Substitutions in a minibinder against a bacterial response regulatory domain-containing protein

The target is a bacterial response regulatory domain-containing protein with the sequence: MTKEDIKILLVDDEKQFVDTLAERLAMRGFEARVAYDGPEALKAVELPTDVIVLDLRMPGMDGFEVLRNVKKSNPQVQVIILTGHGGDAEEQTAYRMGAYNFLRKPMDIEELLSSIRMAYRDKLENAMVAVSMAEGGDFEAARDVLNEKDLLAEHK

The starting minibinder has the sequence: SEESDEEDYEFARELMREVAPLFENLEEYNEFRNDIRGDVAKYRRRIEAAGGDAEERRRIRSEFYDRVLRRFEEFQEEKAAERARQ

All structures and binding outcomes described here are computed predictions, not measurements.

The first mutant applies Y9A, R17A and L26V to the starting design, which serves as the reference. There, binder Tyr9 rests against target Met118, binder Arg17 forms a salt bridge with target Glu125, and binder Leu26 lies against target Ala130 and Met133. After these substitutions, the binder is predicted to bind more loosely. It has no reliable placement on the target. Shortening all three side chains plausibly costs both packing and charge pairing, but their effects cannot be separated.

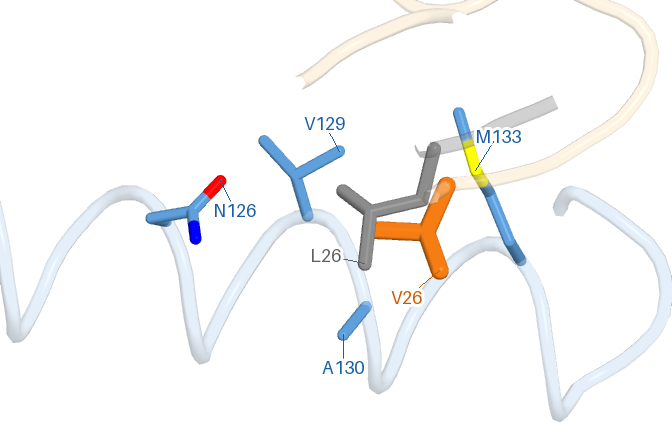
L26V with target Asn126, Val129, Ala130 and Met133, showing the old side chain in gray, the new one in orange and target residues in blue. Only one of the repeated predictions is pictured each time, with dashes for its possible hydrogen bonds; the text goes by what most predictions agree on, which may be fewer bonds.

R37I replaces an arginine in the binder's second helix that lies against target Tyr95 and Tyr100 and hydrogen bonds to the backbone of target Ala99. There is reason to expect that R37I makes binding weaker. The new contacts are uncertain, but isoleucine is short, branched and nonpolar, and probably lacks the reach and polar tip this position needs.

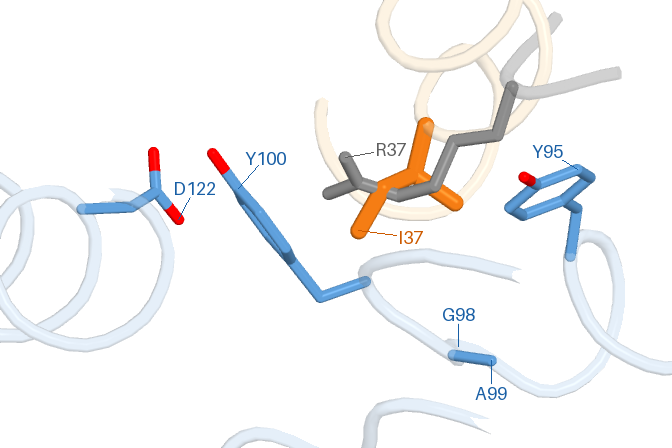
R37I with target Tyr95, Gly98, Ala99, Tyr100 and Asp122.

R17K changes the first-helix arginine that pairs with target Glu125. Per the model, it probably leaves recognition of the target intact, and the reference is kept. Binder Lys17 gives up the salt bridge, settles against target Met128 and sits near the like charge of target Arg143, while binder Leu26 loses contact with target Met133. The salt bridge thus appears dispensable, or else the new packing offsets its loss.

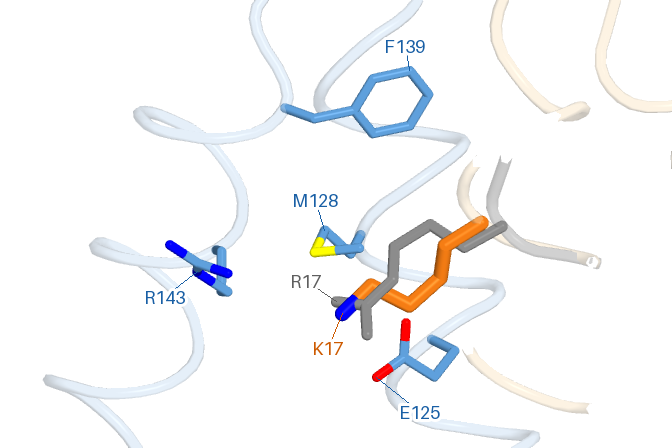
R17K with target Glu125, Met128, Phe139 and Arg143.

R37K makes the same exchange at binder Arg37, which contacts target Tyr95, Ala99 and Tyr100. After R37K, the modelled binder likely binds more loosely. No dependable bound arrangement emerges. Positive charge alone seems insufficient, perhaps because lysine lacks the flat guanidinium group that lets arginine lie against aromatic rings while donating hydrogen bonds.

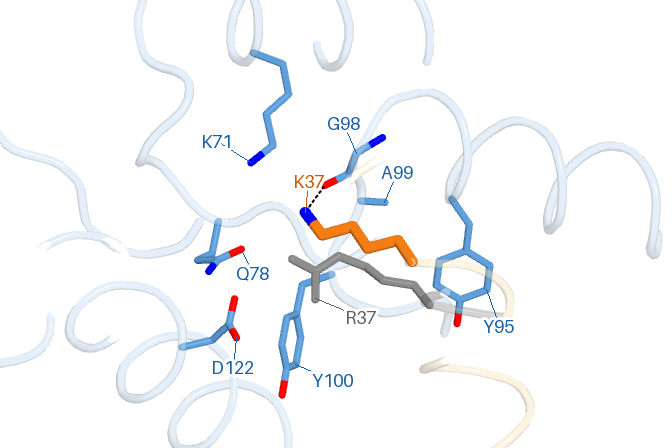
R37K with target residues including Tyr95, Ala99, Tyr100 and Asp122.

Another mutant combines R17E, N34Q and R37Q. Binder Arg17 pairs with target Glu125, binder Asn34 grazes target Tyr95, Arg96 and Gly98, and binder Arg37 meets the target tyrosines. The combination is expected to weaken binding. Its contacts cannot be assigned, although target Glu125 may repel the new glutamate, and glutamine at binder position 37 has neither the charge nor the length of arginine.

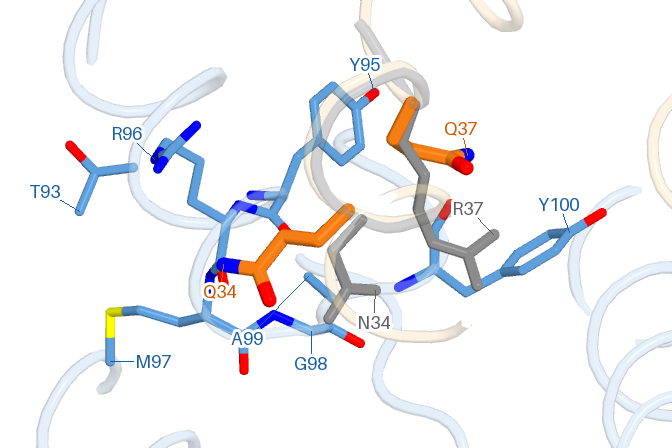
R37Q and N34Q, laid onto the reference pose, with target residues including Tyr95, Arg96, Gly98 and Tyr100.

R33P replaces a second-helix arginine that forms a salt bridge with target Asp122 and a hydrogen bond with target Asn126. Per the model, it probably impairs recognition severely. The binder is left without a well-defined position on the target. Proline can make neither interaction and lacks the backbone amide hydrogen that a helix uses, so it may also distort the segment carrying binder Tyr29 and Arg37.

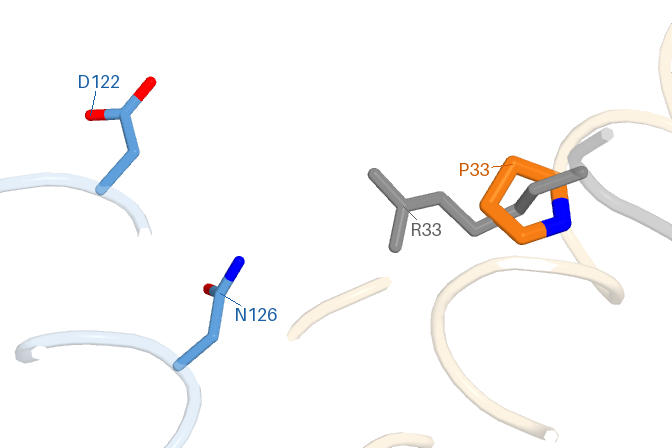
R33P with target Asp122 and Asn126.

R37F puts an aromatic ring where binder Arg37 meets target Tyr95 and Tyr100. After R37F, the binder is predicted to hold the target more loosely. The model supports no particular set of contacts. Phenylalanine could in principle stack with the tyrosines, so the result suggests that a flat surface is inadequate without arginine's charge or hydrogen bonding.

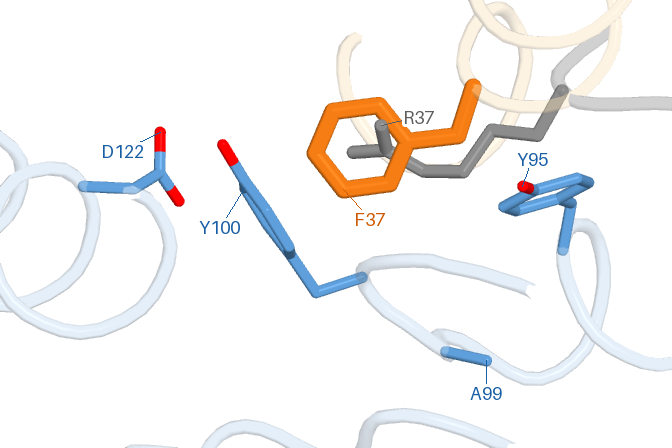
R37F with target Tyr95, Ala99, Tyr100 and Asp122.

N25L, L26W and R37W come together. Binder Asn25, in a loop, brushes target Met133, binder Leu26 contacts target Ala130 and Met133, and binder Arg37 lies against the target tyrosines. There is reason to expect weaker binding from this set. The complex is too uncertain to interpret in detail. Tryptophan may be too bulky at position 26, but losing Arg37 could by itself account for the result.

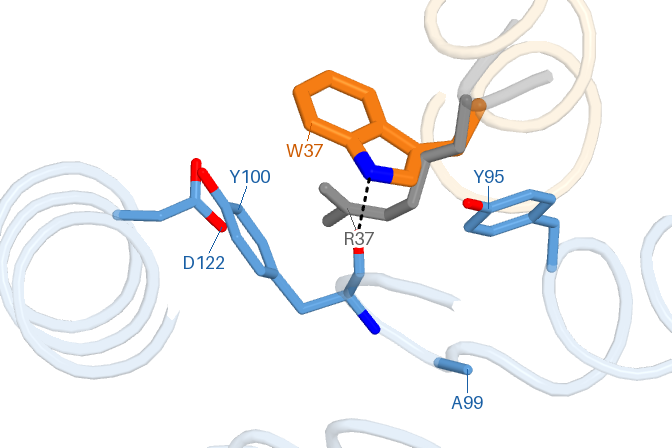
R37W with target Tyr95, Ala99, Tyr100 and Asp122.

L26Y, N30Q and D35Y all fall in the binder's second helix, where Leu26 touches target Ala130 and Met133, and Asn30 and Asp35 make no consistent contact with the target. Per the model, these substitutions probably impair recognition. No trustworthy pose results. As Leu26 is the only contact residue changed, a poor fit of the larger, more polar tyrosine is a reasonable inference, though the other substitutions may contribute.

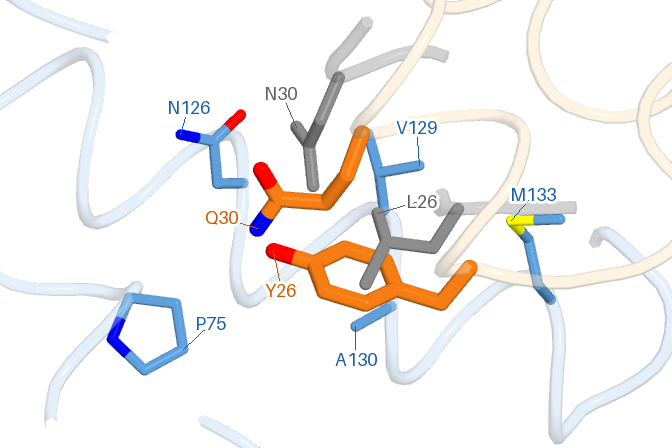
L26Y and N30Q with target Pro75, Asn126, Val129, Ala130 and Met133.

Y29F removes the hydroxyl from binder Tyr29, a second-helix residue resting on target Val129 and Met133. After Y29F, binding is predicted to be looser. The mutant cannot be placed with confidence, and the reference contacts do not explain the loss, since phenylalanine keeps the ring and no hydrogen bond to the target is evident.

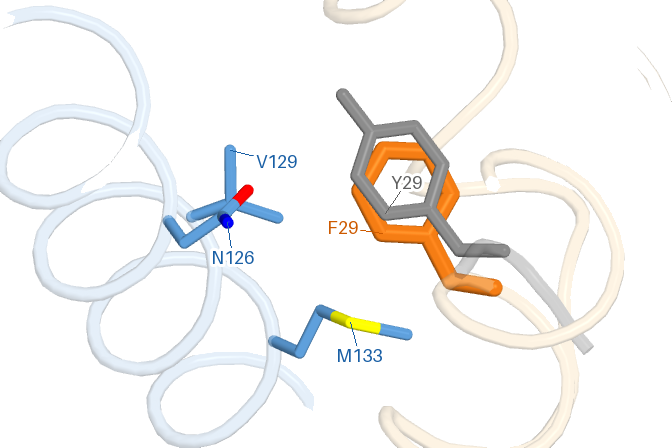
Y29F with target Asn126, Val129 and Met133.

The next mutant carries R17K, N30L and N34Q. Binder Arg17 pairs with target Glu125, binder Asn30 has no stable target partner, and binder Asn34 lightly touches target Tyr95, Arg96 and Gly98. There is reason to expect that this combination makes binding weaker. Its interface is unresolved. Because R17K alone is about neutral, the cost probably comes from N30L, N34Q or the way the three interact.

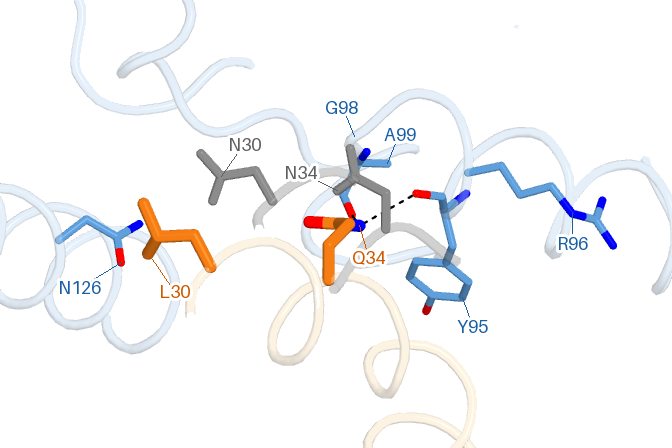
N34Q and N30L with target Tyr95, Arg96, Gly98, Ala99 and Asn126.

A20F, N34D and R37K alter binder Ala20, which sits against target Val129 from the first helix, along with Asn34 and Arg37, both near target Tyr95. Per the model, recognition is probably much impaired. No reliable contacts can be identified. The drop exceeds that of R37K alone, suggesting an added penalty from crowding by phenylalanine, from the new negative charge, or from both.

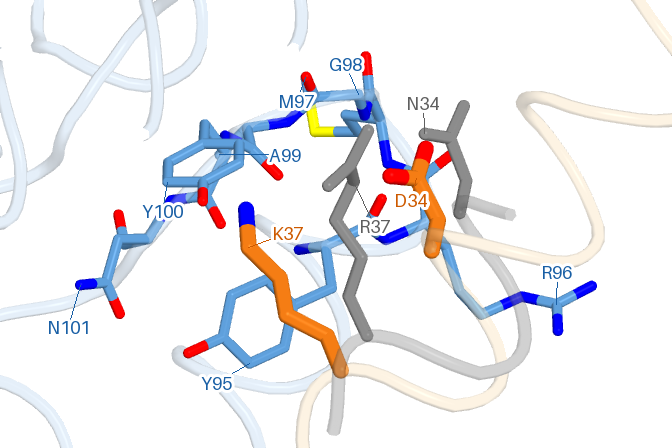
R37K and N34D, laid onto the reference pose, with target Tyr95 through Asn101.

A41Q lengthens a second-helix alanine that touches target Tyr95. After A41Q, the binder is predicted to bind far more tightly, and this mutant becomes the reference. Binder Gln41 hydrogen bonds to the backbone of target Tyr100 and fits against target Tyr100 and Asn101. The pose shifts, separating binder Pro21 from target Phe139 and breaking both the salt bridge from binder Arg33 to target Asp122 and the hydrogen bond from binder Arg37 to target Ala99. Glutamine's amide reaches a backbone partner unavailable to alanine, and this anchor, with the added packing, apparently outweighs the losses.

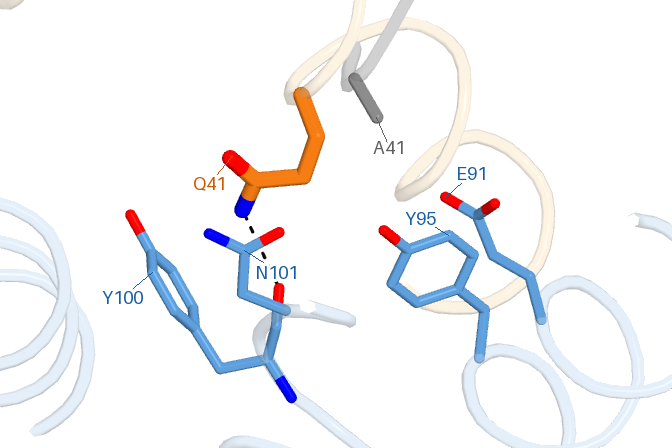
A41Q with target Glu91, Tyr95, Tyr100 and Asn101.

E10L, E14D and G38Y are added to the A41Q reference. In that design, binder Glu10 only skims target Arg121, binder Glu14 has no lasting target contact, and binder Gly38 is in marginal contact with target Tyr95. There is reason to expect that these substitutions make binding stronger, and all three are carried into the reference. Binder Tyr38 lies against Glu91, Gln92 and Tyr95 on a target helix, whereas binder Leu10 and Asp14 are no more engaged than their predecessors. The pose shifts again, restoring the salt bridge between binder Arg33 and target Asp122, while binder Gln41 loses its packing against target Tyr100 but keeps the hydrogen bond. A ring covering surface that glycine leaves bare is the likeliest source of the gain, although G38Y is not tested alone.

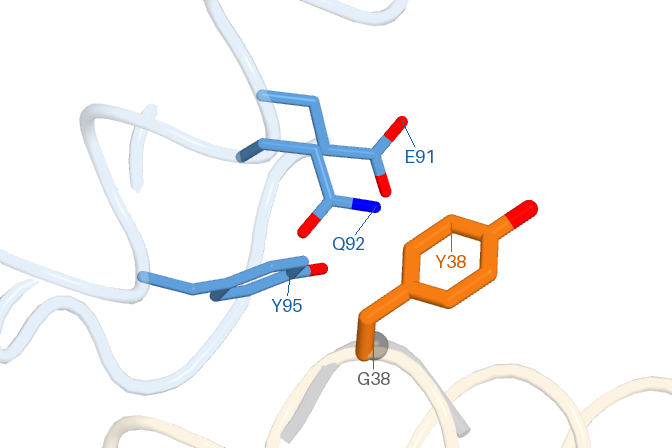
G38Y with target Glu91, Gln92 and Tyr95.

Y9A truncates a first-helix tyrosine that lies against target Met118 and Arg121 in the updated reference. Per the model, Y9A probably impairs recognition, and it is not retained. Binder Ala9 scarcely reaches target Met118, and the salt bridge between binder Glu6 and target Arg121 disappears. The ring seems to supply nonpolar contact and may also hold the target arginine in position for pairing.

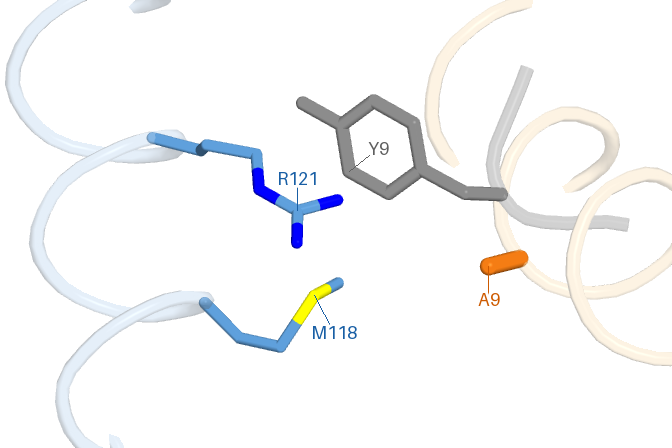
Y9A with target Met118 and Arg121.

The best design overall carries E10L, E14D, G38Y and A41Q. It is predicted to bind far better than the starting design, and its interface is modelled with confidence. Its sequence is: SEESDEEDYLFARDLMREVAPLFENLEEYNEFRNDIRYDVQKYRRRIEAAGGDAEERRRIRSEFYDRVLRRFEEFQEEKAAERARQ

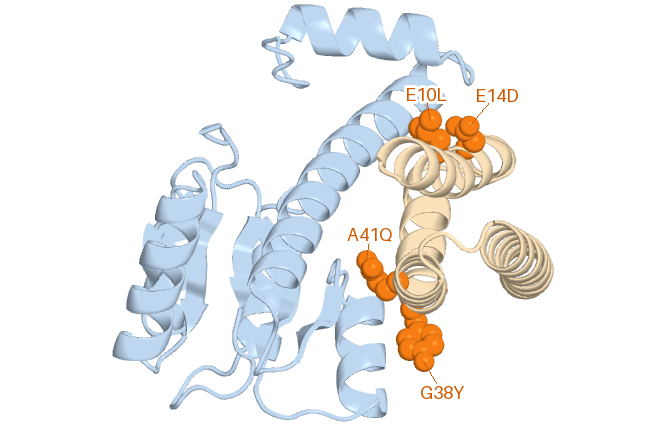
The whole final complex, with the target in pale blue, the binder in pale orange and side chains that differ from the start as orange spheres.

Against this target, the predictions favor a binder whose second helix surrounds target Tyr95. The preferred residues are glutamine at position 41, reaching the backbone of target Tyr100, arginine at 37, meeting both target tyrosines and pairing with target Asp122, and probably tyrosine at 38, covering target Glu91 and Gln92. Binder Arg33 and Arg45 flank this group and pair with target Asp122 and Glu91, respectively, although position 45 is untested. Binder Leu26 and Tyr29 cover the nonpolar patch of target Val129, Ala130 and Met133. On the first helix, the predictions favor a large ring at position 9 against target Met118 and Arg121, next to the salt bridge made by binder Glu6, while position 17 accepts arginine or lysine.

The predictions disfavor replacing binder Arg37, even with lysine or an aromatic residue, putting proline at helical position 33, trimming Tyr9 or removing the hydroxyl of Tyr29. Changes at binder Ala20, Leu26 and Asn34, and a negative charge at position 17, also warrant caution, though that evidence comes only from mutants with several substitutions.